Researcher: The binder covers a surface of strands, loops and helices where acidic side chains mingle with aromatic ones. It belongs to an SMI1 / KNR4 family protein from Planctomycetia.

The target sequence is: MMGALNEKILAAVLAHEDTNLSPPATVKAIDAFEKKHNFRFPLSHREFLLQGNGGEVGYARLFGVGESDHMSLEWHVTEMRPELESMAQGPVMPFANDWGGSYFCYDLQKADSNGEYPVLFWNHEYSEEPEDLPLVWSDFAANFVEFLQKIIS

The starting minibinder, with 64 residues and three helices, is: MKRDKYYERQLEEIREYLGLDEEQYERLREIYEERRGESEAGDSESLSRSFKQMFKELREELAR

Backbone model:
């Protein structure tokens, strides 16, 4: 597979019974989001968006690029990123959620040598009480590819 | 599992995503409450899998 997203993993995701993706994102829409938010998609995620602009993947909801609605990255970045970052040790980028109100986010301070970020899980159930805040974040996956593999398992 | 603003927002997003009418939305809320009552704290994966199965069933009904 060219880039970080290999053909075998992509095929497994697309064949999974719980996958329902929007049509492919355009390069223009991806680039516009990156410029607006000073963010660069990991190559694996960019390649995925070019196959399908978000939607249902395994048990998760992945957000897409484009106009702001409840399935868009723009909506969730606008509505949630400041609050998520207020509870984080550094900048994060929400990109998916679990259908229950909790979020999967990139840890932007920890890019690897290929520009891939670790994936963290923010659990809304621990977000309100001070004594729970140490539990609100947990490690989920080393990168976007591992994230995909876990949510379709 | 907590019934907080993030949970409530999620339900409204699902209503819009699936195009649910009022009766279908009330049914969604009942299922969510039942499944929340059965889940252990922090077991969001199991709950999400249950919700995903329900989405598939609702979508099939809407397609008829």
């Amino acid at each position: 597979m060219m880039g970080a997203l290999n053909e075998k993993i992509l095929a497994a995701v697309l064949a999974h019974e719980d996958t329902n993706l929007s049509p492919p994102a355009t390069v223009k829409a991806i680039d516009a989001f990156e410029k607006k938010h000073n963010f660069r998609f990991p190559l694996s995620h960019r390649e995925f968006l070019l196959q399908g602009n978000g939607g249902e993947v395994g048990y998760a909801r992945l957000f897409g690029v484009g106009e702001s609605d409840h399935m868009s990255l723009e909506w969730h970045v606008t509505e949630m990123r400041p609050e998520l970052e207020s509870m984080a040790q550094g900048p994060v980028m929400p990109f998916a959620n679990d259908w229950g109100g909790s979020y999967f986010c990139y840890d932007l301070q920890k890019a690897d040598s290929n520009g891939e970020y670790p994936v963290l899980f923010w659990n809304h159930e621990y977000s309100e009480e001070p004594e729970d805040l140490p539990l609100v974040w947990s490690d989920f996956a080393a990168n976007f590819v591992e994230f995909l593999q876990k949510i379709i398992s | 599992m907590k019934r907080d603003k993030y949970y409530e927002r999620q339900l409204e997003e699902i209503r819009e995503y699936l195009g649910l009418d009022e009766e279908q939305y009330e049914r969604l809320r009942e299922i969510y409450e039942e499944r929340r009552g059965e889940s252990e704290a922090g077991d969001s994966e199991s709950l999400s899998r249950s919700f995903k199965q329900m989405f598939k069933e609702l979508r099939e009904e809407l397609a008829r």

How do they meet?

Modeller: Every structure and outcome here is computed rather than measured. Binder helix 1 runs past the target's Trp122, Arg61 and His70, while helix 3 faces its Tyr59 and Asp18. Both reach target Trp99. Each variant is built on the reference, the best design so far, and compared with it.

Researcher: What does p.Ile14Phe/p.Lys52Glu do to the starting binder?

Modeller: It is predicted to bind far worse. In helix 3, Lys52 forms a salt bridge with target Glu56; glutamate loses it and puts negative charge near target Asp18. In helix 1, the bulkier Phe14 touches target Arg61 as well as Trp99. The pose shifts, perhaps through repulsion, crowding or both.

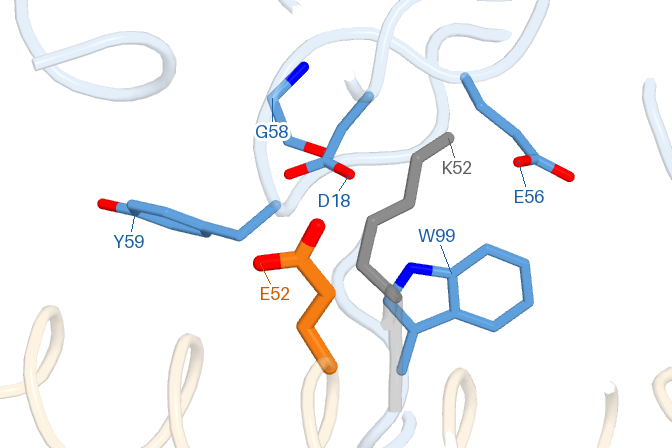
The p.Lys52Glu edit, old side chain gray and new orange, with target Asp18, Glu56, Tyr59 and Trp99 in blue. In every panel, a dashed line is a polar contact in that particular model; some don't hold up in repeat predictions, and the text doesn't count them.

Researcher: How does p.Lys2Tyr/p.Arg59Lys fare?

Modeller: It ranks about level, so the reference stays. In the binder's opening loop, Tyr2 gives up lysine's contact with target Glu125. Lys59 in helix 3 keeps the salt bridge to target Glu56, suggesting that either positive side chain serves.

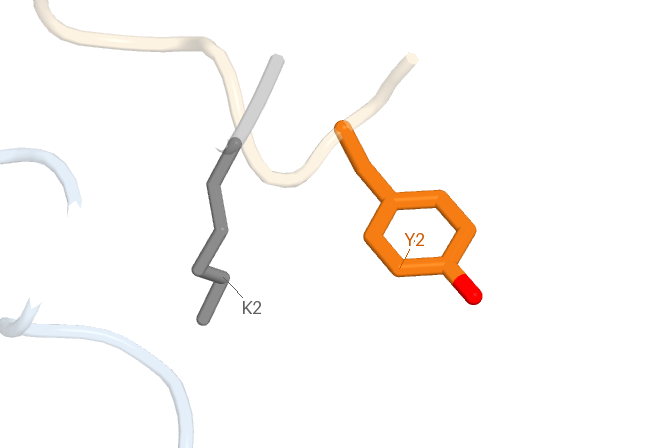
The p.Lys2Tyr edit, with the old binder overlaid on the new pose and no target residue near enough to draw.

Researcher: And p.Asp4Leu/p.Tyr17Ile?

Modeller: Predicted binding hardly changes. Leu4 drops the opening loop's hydrogen bond to target His124, but also removes a negative charge near target Glu128. Ile17 in helix 1 loses the hydrogen bond to target Glu56 yet lies against the target's Trp99 and His70, so hydrophobic contact may suffice there.

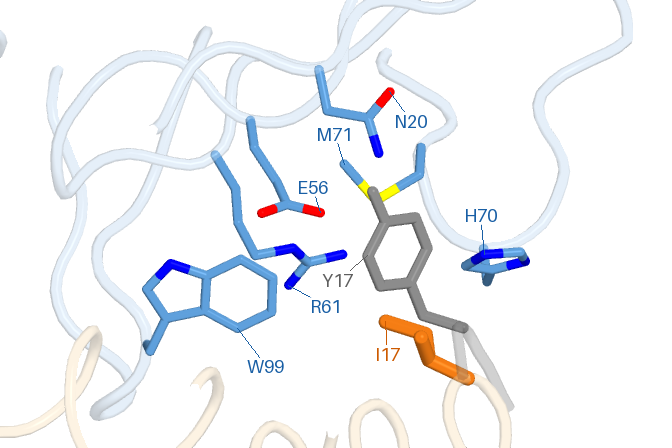
The p.Tyr17Ile edit among target Glu56, His70, Met71 and Trp99.

Researcher: What about p.Glu13Thr/p.Glu45Met?

Modeller: It comes out roughly even in the prediction. Thr13 in helix 1 replaces a salt bridge to target Arg61 with a hydrogen bond. Met45 in helix 3 reaches beyond target Tyr59 to Phe121 and Phe140. Methionine generally suits aromatic neighbours, but the pair brings no net gain.

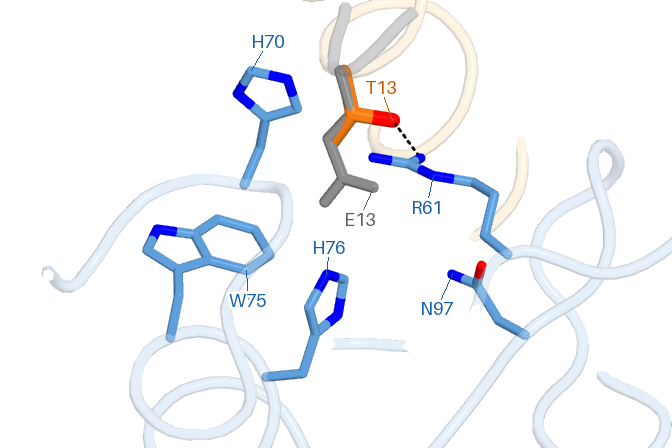
The p.Glu13Thr edit beside target Arg61 and His70.

Researcher: What happens with p.Asp4Ser/p.Arg59Leu?

Modeller: This pair is predicted to weaken binding. Ser4 retains the hydrogen bond to target His124, whereas Leu59 cannot pair with target Glu56 and finds no lasting contact. Since lysine is tolerated at 59, the missing positive charge is the likelier cause.

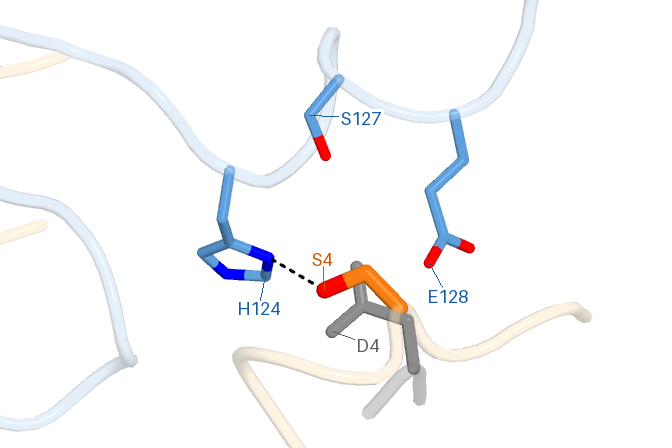
The p.Asp4Ser edit near target His124, Ser127 and Glu128.

Researcher: How does p.Tyr17Ser/p.Glu45Val compare?

Modeller: It ranks lower. Little Ser17 loses tyrosine's hold on target Glu56, Met71 and Trp99, while Val45 keeps target Tyr59 and adds Phe140. Given that isoleucine is tolerated, position 17 probably needs enough bulk to reach the tryptophan.

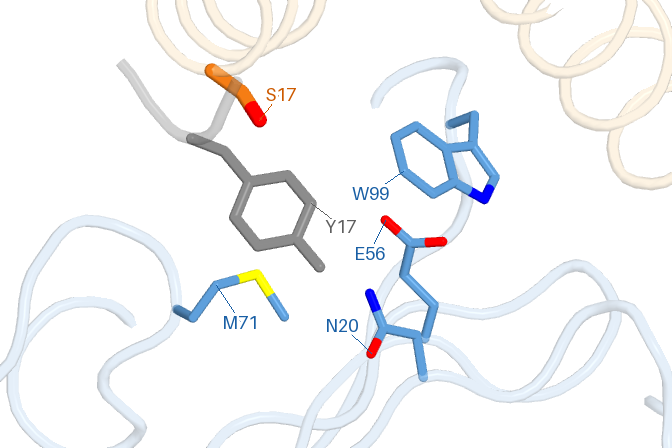
The p.Tyr17Ser edit with target Glu56, Met71 and Trp99.

Researcher: And p.Tyr6Asn/p.Ile14Met?

Modeller: It underperforms badly in silico. Tyr6 in helix 1 nestles among target Met80, Glu83, Gly101, Trp122 and His124, hydrogen bonding to Glu83. Asparagine keeps only Trp122 and His124. Met14 still touches target Trp99, so I suspect the lost ring, though neither edit is isolated.

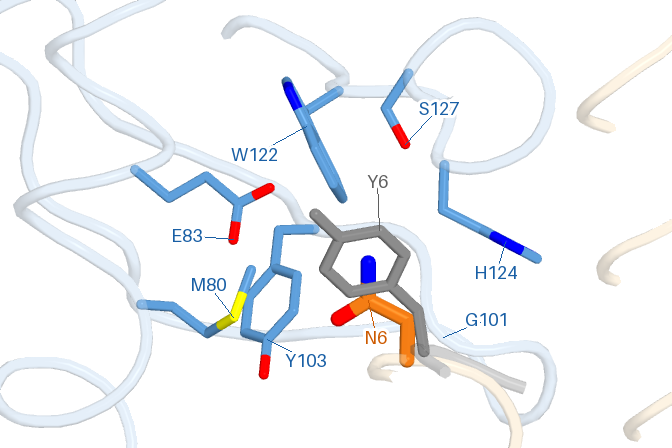
The p.Tyr6Asn edit among target Met80, Glu83, Trp122 and His124.

Researcher: What comes of p.Tyr7Ile/p.Glu13Asp?

Modeller: The variant is predicted to bind worse. In helix 1, Ile7 rests on target His124, which tyrosine only grazes. Asp13 keeps the bridge to target Arg61 and gains a hydrogen bond to target His70, as binder Glu16 loses its own. These contacts don't readily explain the decline.

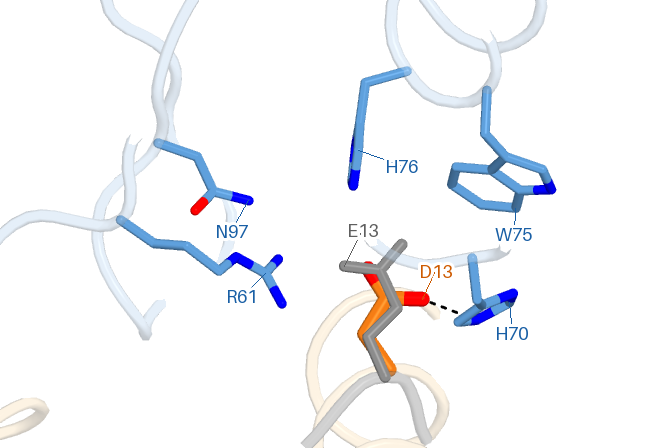
The p.Glu13Asp edit beside target Arg61 and His70.

Researcher: What about p.Gln10Val/p.Ile14Leu?

Modeller: That comes out behind in the prediction. Gln10 in helix 1 hydrogen bonds to target Arg61 and Asn97 and lies along Trp99 and Gly100; valine touches only target Gly101. Leu14 preserves the tryptophan contact. Valine may be too short, though leucine's different branching could also matter.

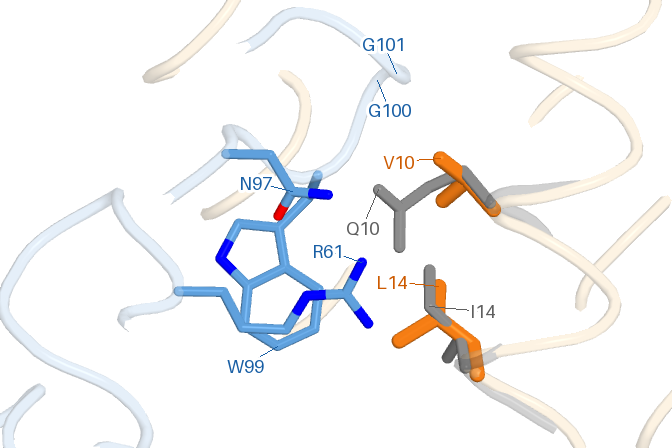
The p.Gln10Val/p.Ile14Leu edits with target Arg61, Asn97, Trp99 and Gly101.

Researcher: How does p.Lys2Arg/p.Lys52His fare?

Modeller: It is predicted to bind better and becomes the reference. Arg2 keeps target Glu125 and adds a salt bridge to target Asp132. His52 gives up the bridge to target Glu56, instead meeting the target's Tyr59 and Trp99 and hydrogen bonding to its Gly58 backbone. A polar ring plausibly suits this partly aromatic site, but either edit could be responsible.

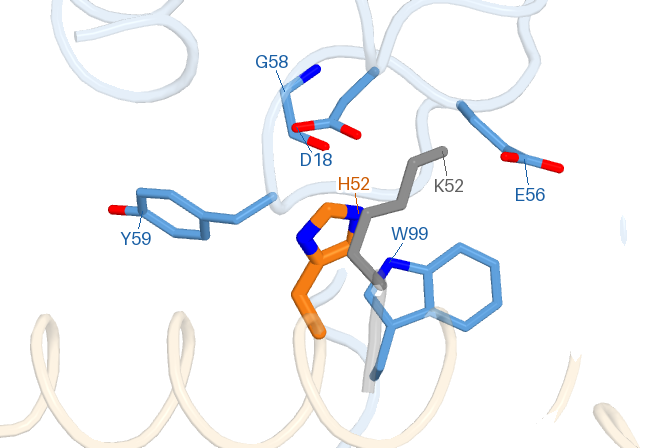
The p.Lys52His edit among target Asp18, Gly58, Tyr59 and Trp99.

Researcher: And p.Gln10Met/p.Glu13Gln on that reference?

Modeller: It ranks higher, and both edits carry forward. Met10 trades glutamine's hydrogen bonds for packing across target Arg61, Trp99, Gly100 and Gly101. Gln13 holds that arginine by a hydrogen bond instead of a salt bridge. Considering valine's result, reach may matter more than polarity at 10, although the credit can't be divided.

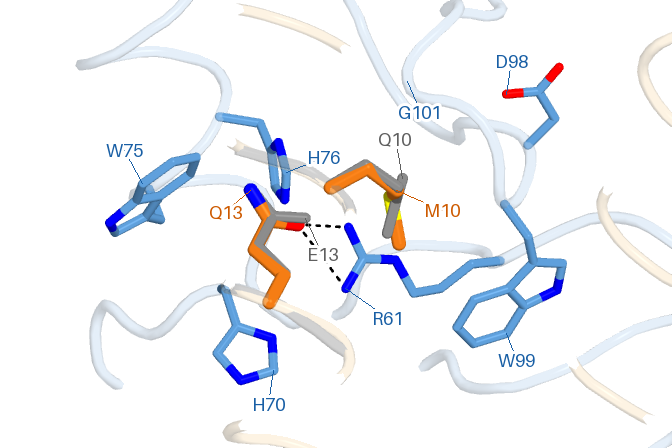
The p.Gln10Met/p.Glu13Gln edits with target Arg61, His70, Trp99 and Gly101.

Researcher: What does p.Glu45Asp/p.Ser48Asp do?

Modeller: It is predicted to weaken binding sharply. In this reference, Glu45 reaches target Tyr59 and Phe140 and pairs with Lys150; the shorter aspartate loses them all. Nearby in helix 3, Ser48 hydrogen bonds to target Asp98, whereas Asp48 sets a like charge beside it, probably causing repulsion.

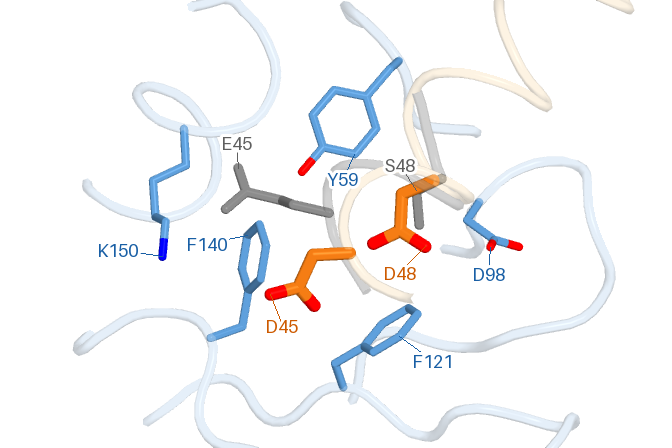
The p.Glu45Asp/p.Ser48Asp edits near target Tyr59, Asp98, Phe140 and Lys150.

Researcher: What about p.Asp4Thr/p.Tyr7Gly?

Modeller: This variant outperforms the reference in silico and replaces it. Thr4 keeps the hydrogen bond to target His124 and touches Glu128 without aspartate's charge. Gly7, like tyrosine, only skims the target. The binder's Lys5 backbone gains a hydrogen bond to target Glu128, while binder Arg2 loses its contacts. Charge relief may help, but the Leu4 and Ser4 variants offer that without improving, so the cause remains uncertain.

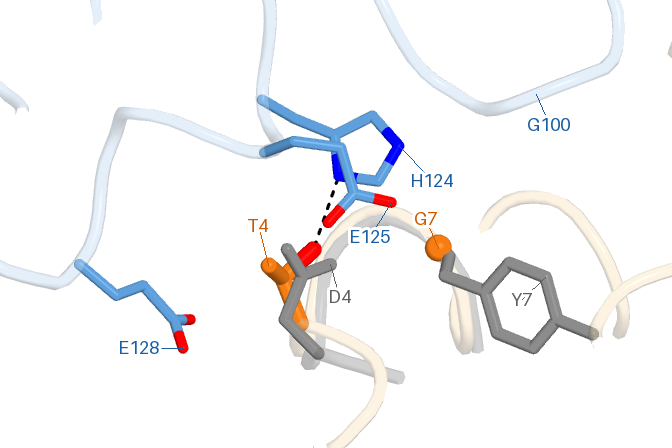
The p.Asp4Thr/p.Tyr7Gly edits with target Gly100, His124 and Glu128.

Researcher: How does p.Ser44Leu/p.Arg59Lys compare?

Modeller: Its rank is essentially unchanged, and neither edit is kept. Leu44 in helix 3 leans on target Phe121 as serine does, and Lys59 again preserves the bridge to target Glu56.

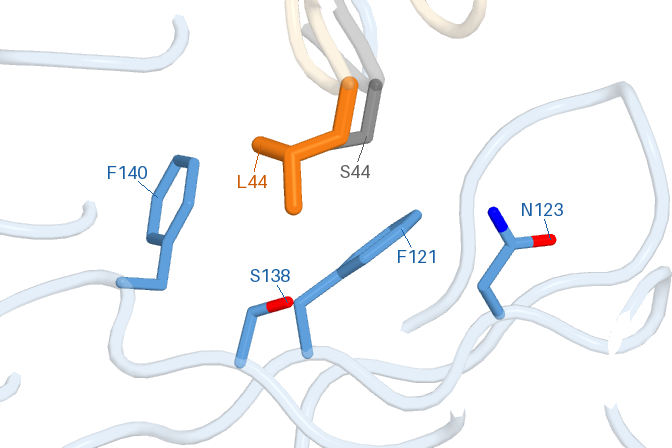
The p.Ser44Leu edit beside target Phe121 and Phe140.

Researcher: And p.Ser44Pro/p.Ser48Ala?

Modeller: It is predicted to bind about as well, leaving the reference in place. Pro44 touches target Phe140 in addition to Phe121. Ala48 stays against target Tyr59 but loses the hydrogen bond to Asp98, so that bond seems dispensable or compensated.

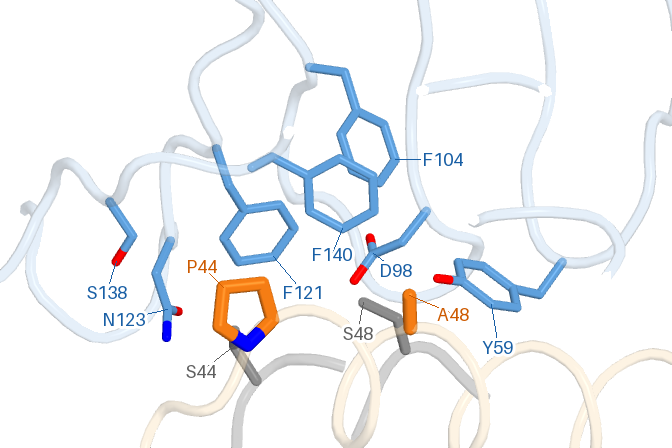
The p.Ser44Pro/p.Ser48Ala edits with target Tyr59, Asp98, Phe121 and Phe140.

Researcher: What happens with p.Tyr6Thr/p.Phe55Glu?

Modeller: It comes out far behind in the prediction. Thr6 no longer reaches target Met80 or Glu83, and binder Lys5 loses its bridge to that glutamate. In helix 3, Phe55 covers target Glu56 and Trp99; Glu55 keeps the tryptophan contact but brings acid next to acid. Both edits plausibly hurt.

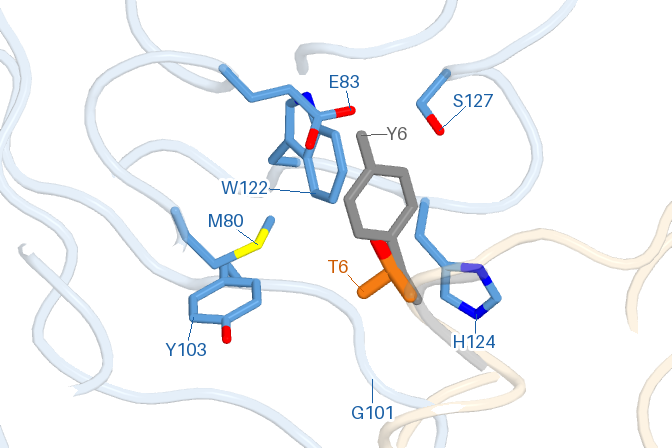
The p.Tyr6Thr edit among target Met80, Glu83, Trp122 and His124.

Researcher: How does p.Glu45Trp/p.His52Val fare?

Modeller: It underperforms in silico. Trp45 spreads over target Tyr59, Asp98, Phe104, Phe140 and Ile151 but sacrifices the bridge to Lys150. Val52 loses target Trp99 and the hydrogen bond to the Gly58 backbone. Binder Tyr32 also loses its hydrogen bonds to the target. The broader packing apparently fails to repay these losses.

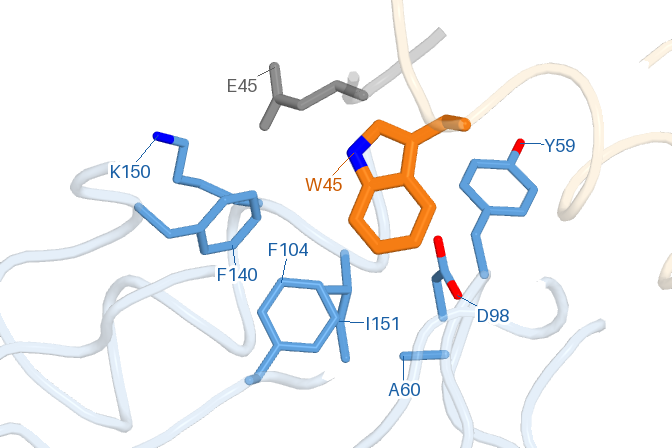
The p.Glu45Trp edit with target Tyr59, Phe104, Phe140 and Lys150.

Researcher: What about p.Tyr6Leu/p.Arg36Tyr?

Modeller: It ranks much lower. Leu6 retains target Met80, Trp122 and His124 but loses Glu83, as does binder Lys5. In helix 2, Tyr36 forfeits arginine's salt bridge to target Glu125 and finds no stable partner. Hydrophobic contact seems a poor substitute for these polar links.

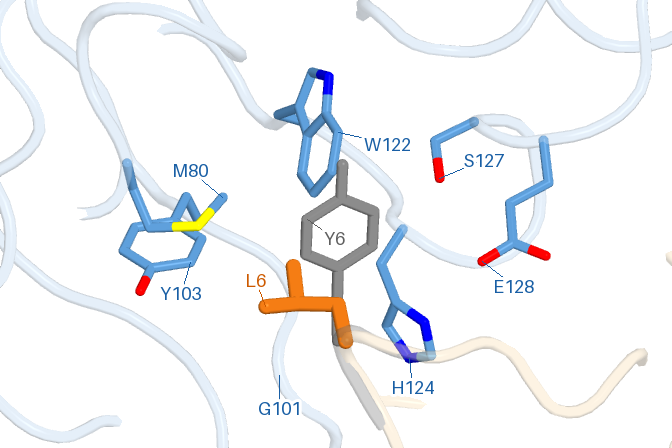
The p.Tyr6Leu edit beside target Met80, Trp122 and His124.

Researcher: And p.Tyr32Phe/p.Arg49Trp?

Modeller: The pair is predicted to weaken binding greatly. Lacking the hydroxyl, Phe32 in helix 2 still touches target Gly100 but cannot hydrogen bond to its backbone or to target His124. In helix 3, Arg49 lies on target Tyr59 and bonds to the Ser153 backbone; tryptophan merely brushes Tyr59. Either loss could account for the drop.

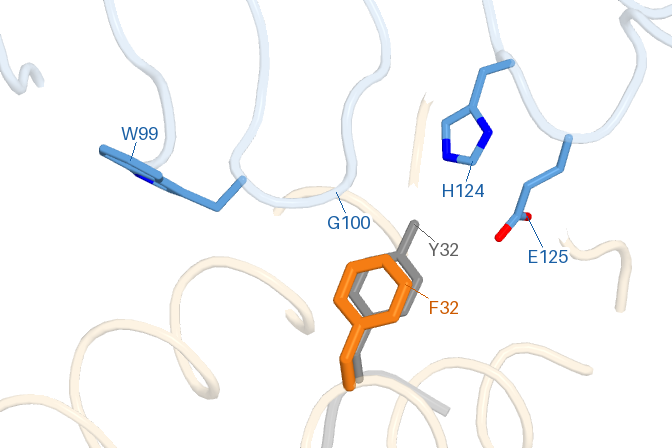
The p.Tyr32Phe edit near target Trp99, Gly100 and His124.

Researcher: Which design ranks highest overall?

Modeller: The one carrying p.Lys2Arg/p.Asp4Thr/p.Tyr7Gly/p.Gln10Met/p.Glu13Gln/p.Lys52His. It is predicted to bind far better than the start, with a confidently modelled interface.

Its sequence is: MRRTKYGERMLEQIREYLGLDEEQYERLREIYEERRGESEAGDSESLSRSFHQMFKELREELAR

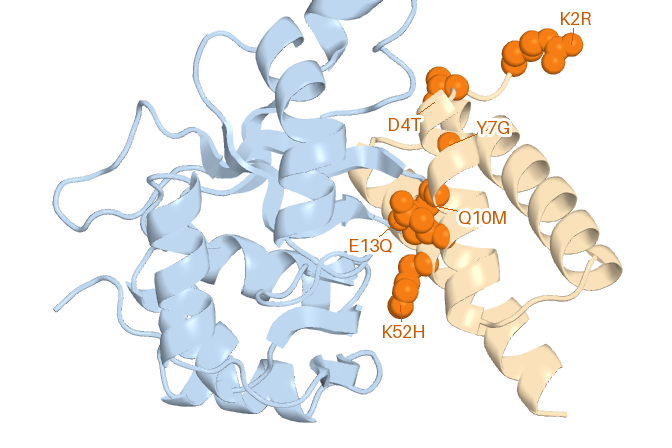
The whole final complex, target pale blue and binder pale orange, with side chains that differ from the start as orange spheres.

Researcher: So what does this target want from a binder?

Modeller: The edits come in pairs, so individual preferences are inferences. The predictions favor surrounding target Trp99 with binder Met10, Ile14, Tyr17, Phe51, His52 and Phe55. That suggests a long, flexible side chain at 10, hydrophobic bulk at 17 and 55, and a polar ring at 52. Every variant replacing Ile14 ranks lower.

They also favor tyrosines at binder positions 6 and 32, which combine packing with hydrogen bonds, and a partner for target Arg61 at 13, which needn't be charged. Positive side chains at 5, 36 and 59 meet the target's Glu83, Glu125 and Glu56, and arginine at 49 reaches its backbone. Binder positions 2 and 44 appear permissive.

The predictions argue against acids at binder positions 48, 52 and 55, beside the target's own, and against shrinking 6 or putting short side chains at 10 or 17. Nor do they reward added bulk that comes at the expense of hydrogen bonds and salt bridges.